# Designing a minibinder for a Kiloniella phosphatase

The target is a low molecular weight phosphatase family protein from Kiloniella.

Target sequence: MAQKPVHVLFLSTANSARSLIAETLLRDFGGGRVRTFSAGTQPDGQMLPLVEEFLEAKGYDTAGLFSKTHKLFMEDGAPDIDLVISISAPDENEPVLGPLGALRVHWQMPSIHALKASSDQKRFIKIIYKQLEDSICQALQPSWDGLSARDVQRLFEQVGPVTQQGNKLDNEFVPERYFGDFTGTELALA

Starting binder sequence: MKLDFTEEERKELRRLLEEARRAYRKIFEAEKQGDKEKTAKYAKKFLDLFEEIQKLFYRVKKRQKQ

In silico complex, binder last:
Amino acid sequence: MAQKPVHVLFLSTANSARSLIAETLLRDFGGGRVRTFSAGTQPDGQMLPLVEEFLEAKGYDTAGLFSKTHKLFMEDGAPDIDLVISISAPDENEPVLGPLGALRVHWQMPSIHALKASSDQKRFIKIIYKQLEDSICQALQPSWDGLSARDVQRLFEQVGPVTQQGNKLDNEFVPERYFGDFTGTELALA
Amino acid sequence: MKLDFTEEERKELRRLLEEARRAYRKIFEAEKQGDKEKTAKYAKKFLDLFEEIQKLFYRVKKRQKQ
């Protein structure tokens, strides 16, 4: 029995870097398991040129990637969304934004916009990309056969950048897997 | 690939990870407060620490090839 793809919306503030990178990665690595989207709560209206350059250099198709408002996903005729993955700074009482019926995951990642020098932004884009790649690939590693949308939500909750334990205290720790090729070495150090 | 860290290298890695985690957390604290200067300061500190961790891994990997 063929399963319908899980519709995933990555939601950030500007929708110009973090959420577009995540959309790209899940789109390409997830295949038929997913339909991917992104949006912003306060969109800039364009992808950052350094992000576009980075993704194109990696061989990704960027033609359909752009900054857009989350309100588009709340209109009649919008695609149904099963899971919203918010990518933002921590917000202890953040209002629920985006489609009301969707399951939610929160990934804590800092915004690139605080960095003024393009060389620093390029360094940060590489780290953001690696963190998102590691998290997304881990979520896709098990088979999704027979999984409900809530099961998929749990996969993304367990592997997200920074947020690993589902406990607010644990959400403040930076997981070691964000630092390059640490997987085997991190286990040896424990 | 499994890397064999010496005792001194493990101590250095643990210190760098603690510093990087603290810097990363401070980015979020500064963003929450709307303090753009502190946000940039701790973001740059995190970048530098992340690179120091990567350099440590490179040194260990190179040593093990001998």

All structures and binding outcomes here are computed, not measured.

## Contacts along the two helices

Trial 1. Binder Phe57, in helix 2, rests against target Phe182. How does Phe57→Leu compare with the parent sequence, the best design so far?

Result: It probably underperforms. The pose shifts and leucine meets target Phe179 instead, perhaps a poor trade for contact between aromatic rings.

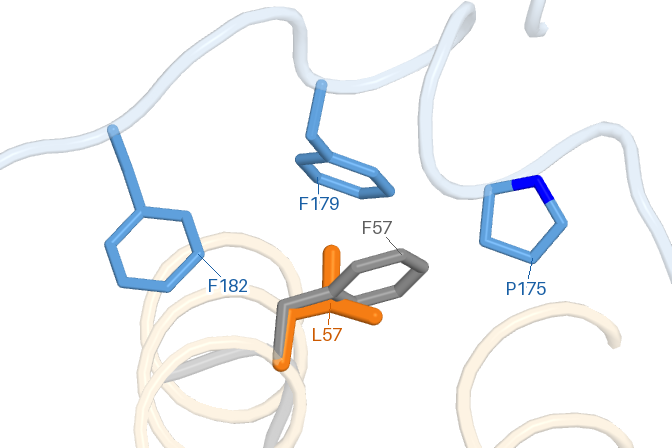
Phe57→Leu near target Pro175, Phe179 and Phe182, with the old side chain gray, the new one orange and target residues blue. Each close-up shows one of several predicted models, with close polar atoms joined by dashes; the description keeps to bonds found in a majority of the models.

Trial 2. Binder Phe28, in helix 1, nestles among target Ala89, Pro90, Gln108, Met109, Pro110 and Val162. Does Phe28→Tyr affect binding at all?

Result: Yes, predicted binding weakens, and no reliable pose emerges. This largely nonpolar patch may not accommodate a hydroxyl.

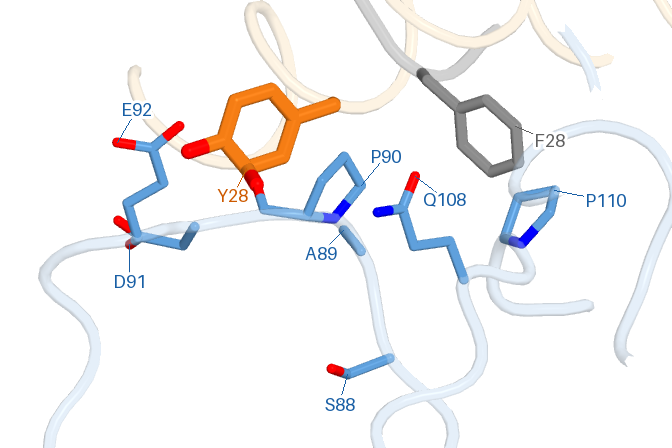
Phe28→Tyr among target residues including Ala89, Pro90, Gln108 and Pro110.

Trial 3. Binder Glu51, in helix 2, forms a salt bridge with target Arg123. Is Glu51→Gln favourable or unfavourable?

Result: Unfavourable, by prediction. Glutamine only grazes the arginine. It is similar in size but neutral, so the charge probably matters.

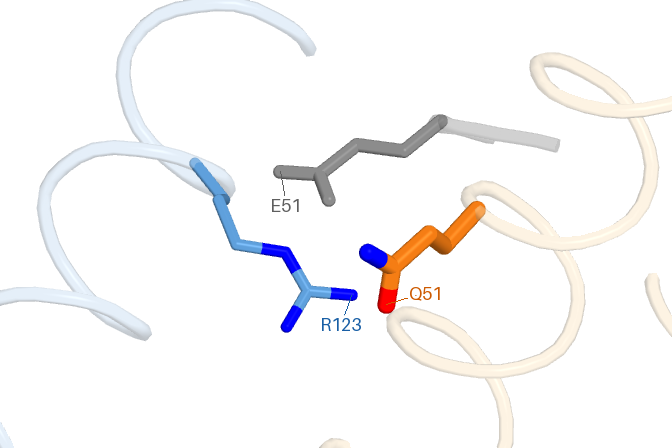
Glu51→Gln beside target Arg123.

Trial 4. Binder Ala40, in helix 2, brushes target Ala114 and Leu115. Would Ala40→Val be worth keeping?

Result: No, modelled binding declines. Valine presses on target Ala114, but the pose shifts: binder Leu3 reaches target Glu176 while binder Phe46 loses target Phe124. The branched side chain may nudge the helix out of place.

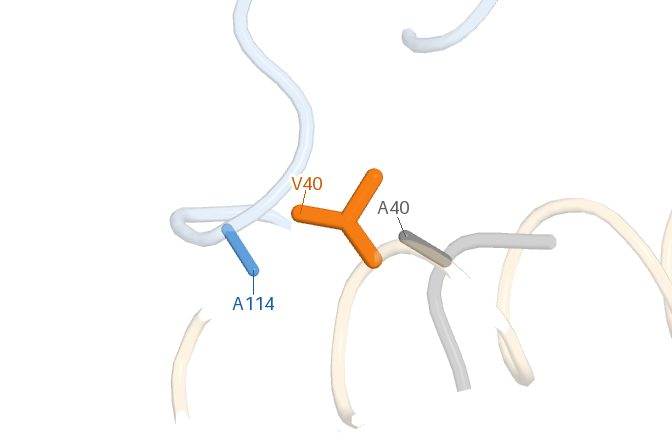
Ala40→Val beside target Ala114.

## Around target Arg123 and the Pro90 and Pro110 loops

Trial 5. Binder Leu13 has no steady target partner, Phe28 sits against the target's proline-bearing loops, and Asp48 forms a salt bridge with target Arg123. Does Leu13→Met + Phe28→Met + Asp48→Ser hurt binding?

Result: Yes, predicted binding suffers badly, and the pose is uncertain. A ring and a charge disappear together, so this trial cannot apportion blame.

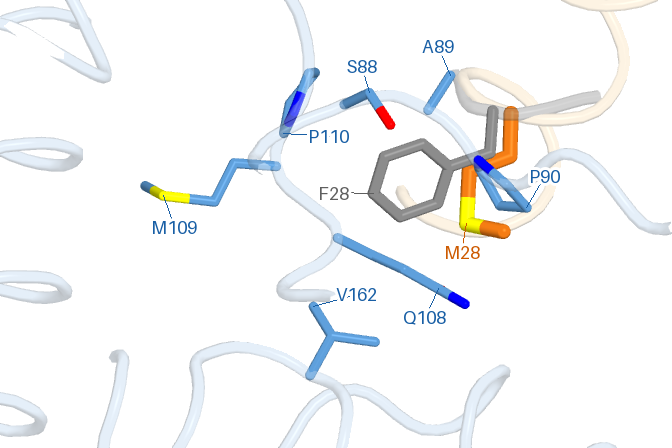
Phe28→Met overlaid on the earlier pose, near target Ala89, Pro90, Met109 and Pro110.

Trial 6. In helix 2, binder Thr39 contacts target Ala114, Ala43 contacts target Leu115, and Asp48 pairs with target Arg123. What happens with Thr39→Arg + Ala43→Thr + Asp48→Ile?

Result: Computed binding gets much weaker, with no dependable pose. Removing the acid could contribute, as could placing more polar groups against nonpolar partners.

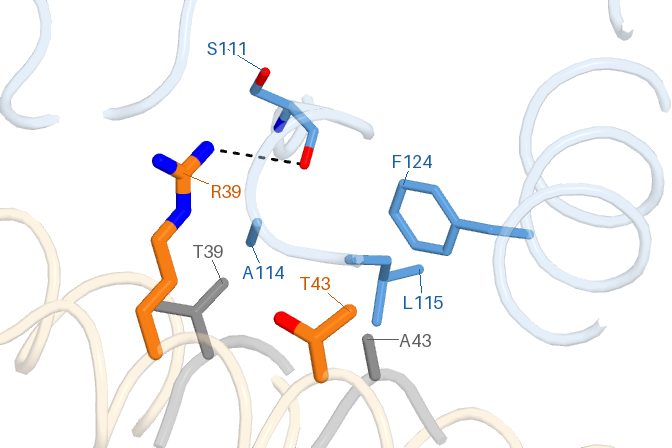
Thr39→Arg + Ala43→Thr near target Ser111, Ala114, Leu115 and Phe124.

Trial 7. Binder Asp48 bridges to target Arg123. How does Asp48→Ser alone compare with the parent sequence?

Result: It probably underperforms by a wide margin, and cannot be placed with confidence. Serine is short and uncharged, so the salt bridge looks important. This mutation could by itself explain trial 5.

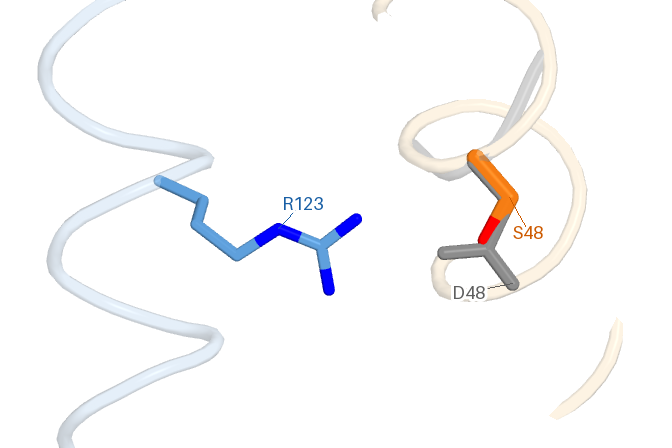
Asp48→Ser overlaid on the earlier pose, beside target Arg123.

Trial 8. Binder Arg10 makes no lasting target contact, Phe28 lies against the proline-bearing loops, and Glu51 pairs with target Arg123. Does Arg10→Leu + Phe28→Met + Glu51→Trp affect binding?

Result: Yes, it greatly weakens predicted binding and leaves the pose unresolved. Losing the ring or the acid would fit earlier trials, but neither is isolated here.

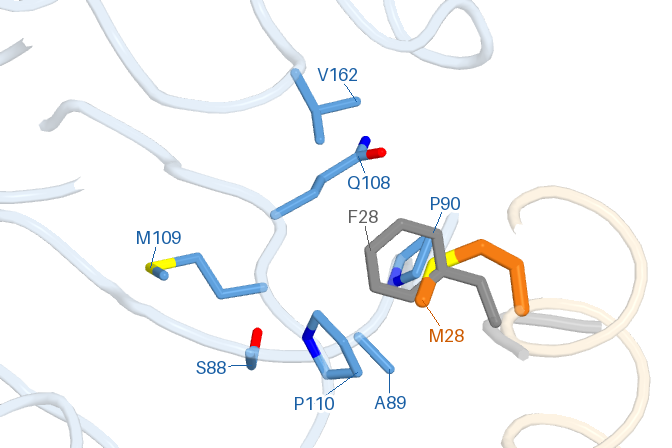
Phe28→Met overlaid on the earlier pose, near target Pro90, Gln108, Pro110 and Val162.

Trial 9. Binder Arg25 lacks a steady partner, Lys32 grazes target Glu92, and Asp48 pairs with target Arg123. Is Arg25→Lys + Lys32→Glu + Asp48→Glu favourable or unfavourable?

Result: Strongly unfavourable in the prediction, with no trustworthy pose. Binder Glu32 might repel target Glu92, or the longer acid at position 48 might fit poorly despite keeping its charge.

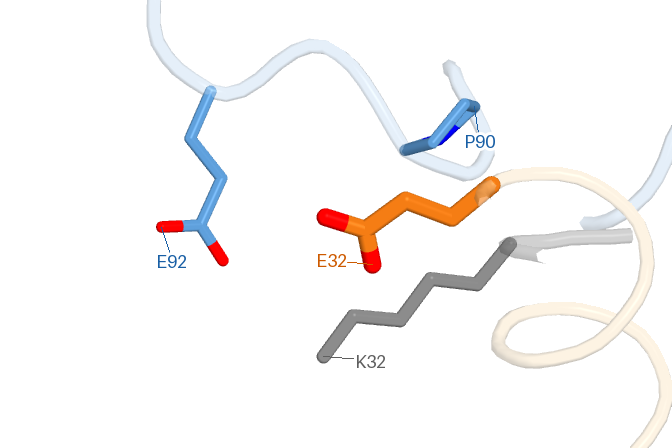
Lys32→Glu near target Pro90 and Glu92.

## Facing target Phe179

Trial 10. Binder Ala20, in helix 1, only skims target Val174. Would Ala20→Phe be worth keeping?

Result: Yes, predicted binding improves, and this becomes the parent sequence. The ring settles against target Val162 and Phe179, apparently filling nonpolar space that alanine leaves empty. The pose shifts, bringing binder Tyr24 and Phe46 onto target Thr163, and binder Leu3 onto target Glu176.

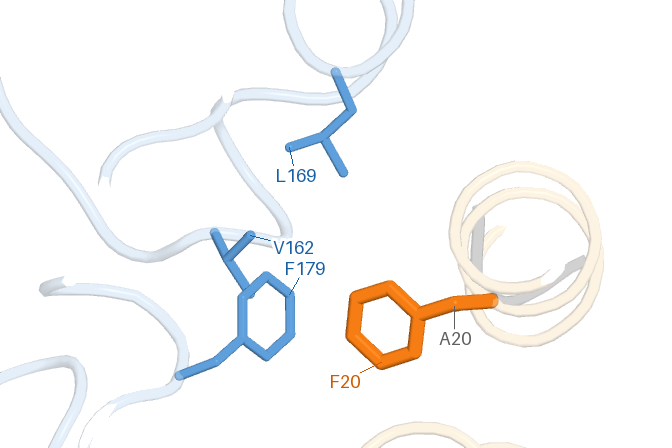
Ala20→Phe near target Val162, Leu169 and Phe179.

Trial 11. Binder Phe50, in helix 2, lies against target Ile127 and Phe179. Does Phe50→Tyr hurt binding?

Result: No, it is predicted to help, and joins the parent sequence. The ring keeps its packing and adds hydrogen bonds to target Gln131 and the backbone of target Tyr178. A hydroxyl likely pays off here because polar partners are within reach.

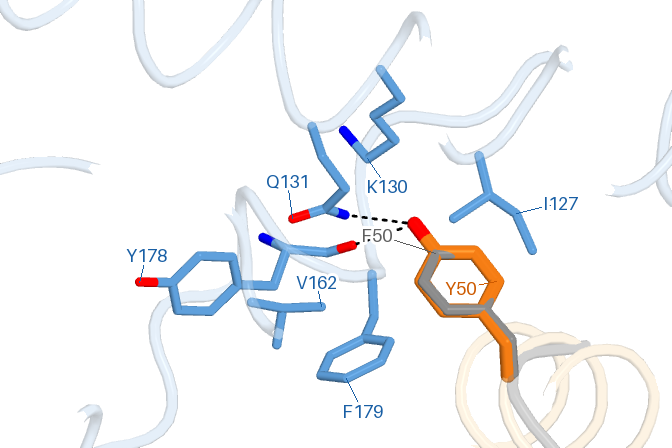
Phe50→Tyr near target Ile127, Gln131, Tyr178 and Phe179.

## Across the face, from target Ser111 to Phe179

Trial 12. In helix 2, binder Lys36 has no steady partner, Ala43 touches target Leu115, and Leu47 contacts target Leu115, Asp120, Arg123 and Phe124. What happens with Lys36→Asp + Ala43→Met + Leu47→Ile?

Result: Modelled binding improves, and all three carry forward. Asp36 hydrogen-bonds to target His113, Met43 spans target Ser111, Leu115 and Phe124, and Ile47 meets target Arg123, Phe124 and Ile127. Fuller packing and the new bond may both help, but no single mutation can take the credit.

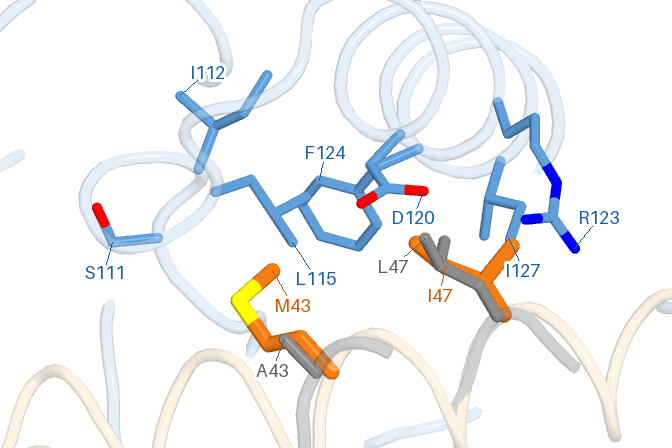
Leu47→Ile + Ala43→Met near target Ser111, Leu115, Arg123, Phe124 and Ile127.

Trial 13. Binder Tyr50 contacts target Ile127 and Phe179 and hydrogen-bonds to target Gln131 and the Tyr178 backbone. How does Tyr50→Arg compare with the parent sequence?

Result: It probably performs far worse. Arginine keeps the packing partners but loses the hydrogen bonds. Binder Tyr24 gains contacts, while Phe20 loses target Val162 and Met43 loses target Ser111. A flexible, charged chain seems a poor substitute for the ring and its hydroxyl.

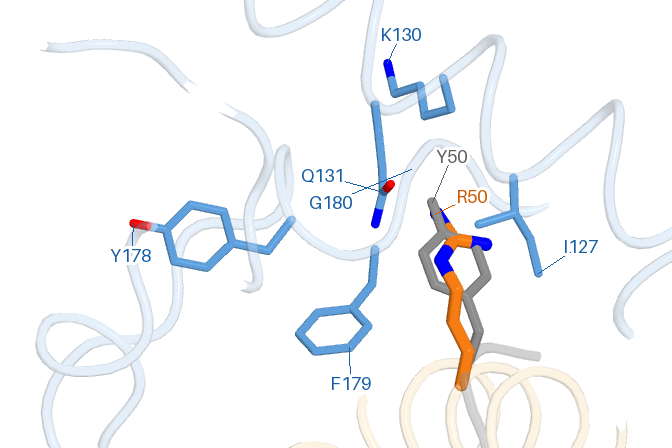
Tyr50→Arg near target Ile127, Lys130, Gln131 and Phe179.

Trial 14. Binder Arg25, in helix 1, now grazes target Asn167. Does Arg25→Thr do anything to binding?

Result: Not really, it is predicted to be neutral, and the parent sequence stays. Threonine has no steady partner, though binder Arg10 gains a salt bridge to target Glu172. Position 25 appears peripheral.

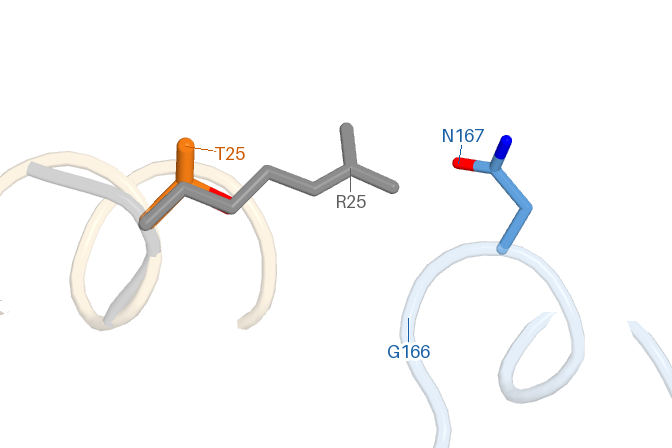
Arg25→Thr near target Gly166 and Asn167.

Trial 15. Binder Met43 lies against target Ser111, Leu115 and Phe124. Is Met43→Tyr favourable or unfavourable?

Result: Strongly unfavourable, as computed. Tyrosine keeps those partners, reaches target Pro110 and hydrogen-bonds to the target Ser111 backbone, while binder Ala40 loses target Ala114. These contacts do not explain so large a drop, though the rigid ring may crowd the site.

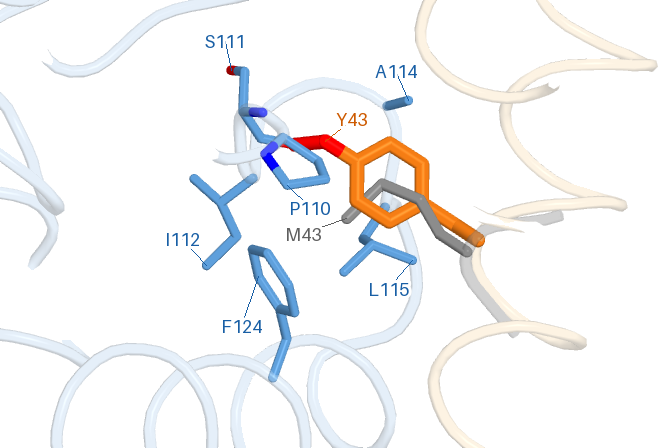
Met43→Tyr near target Pro110, Ser111, Ala114, Leu115 and Phe124.

## The whole interface

The best design comes from trial 12 and carries Ala20→Phe + Lys36→Asp + Ala43→Met + Leu47→Ile + Phe50→Tyr. It is predicted to bind far better than the start, with a confidently modelled interface.

Final binder sequence: MKLDFTEEERKELRRLLEEFRRAYRKIFEAEKQGDDEKTAKYMKKFIDLYEEIQKLFYRVKKRQKQ

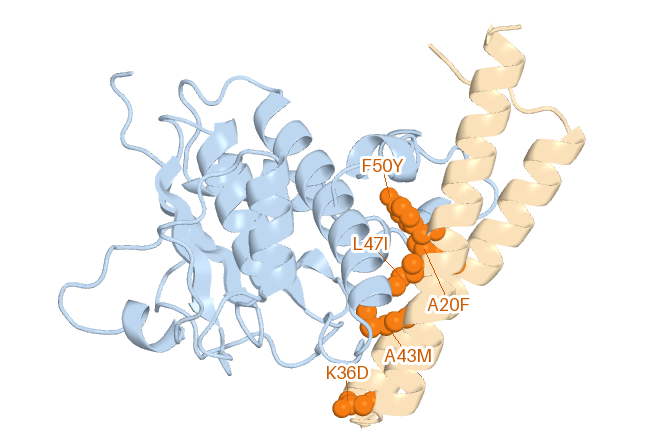
The final complex, with the target pale blue, the binder pale orange and side chains that differ from the start as orange spheres.

The predictions favor aromatic rings at key binder positions: Phe28 against the target's Pro90 and Pro110 loops, Phe20 against target Val162 and Phe179, and Phe57 also beside target Phe179. Binder position 50 prefers tyrosine, whose hydroxyl reaches target Gln131 and the Tyr178 backbone.

They also favor acids at binder Asp48 and Glu51, facing target Arg123. As a set, binder Met43 and Ile47 suit the surface around target Phe124, with Asp36 beside target His113.

On the binder, the predictions argue against neutralizing the acids at 48 and 51, and against tyrosine at 28 or 43, valine at 40, leucine at 57 and arginine at 50. Extra contacts appear to help only where the side chain fits.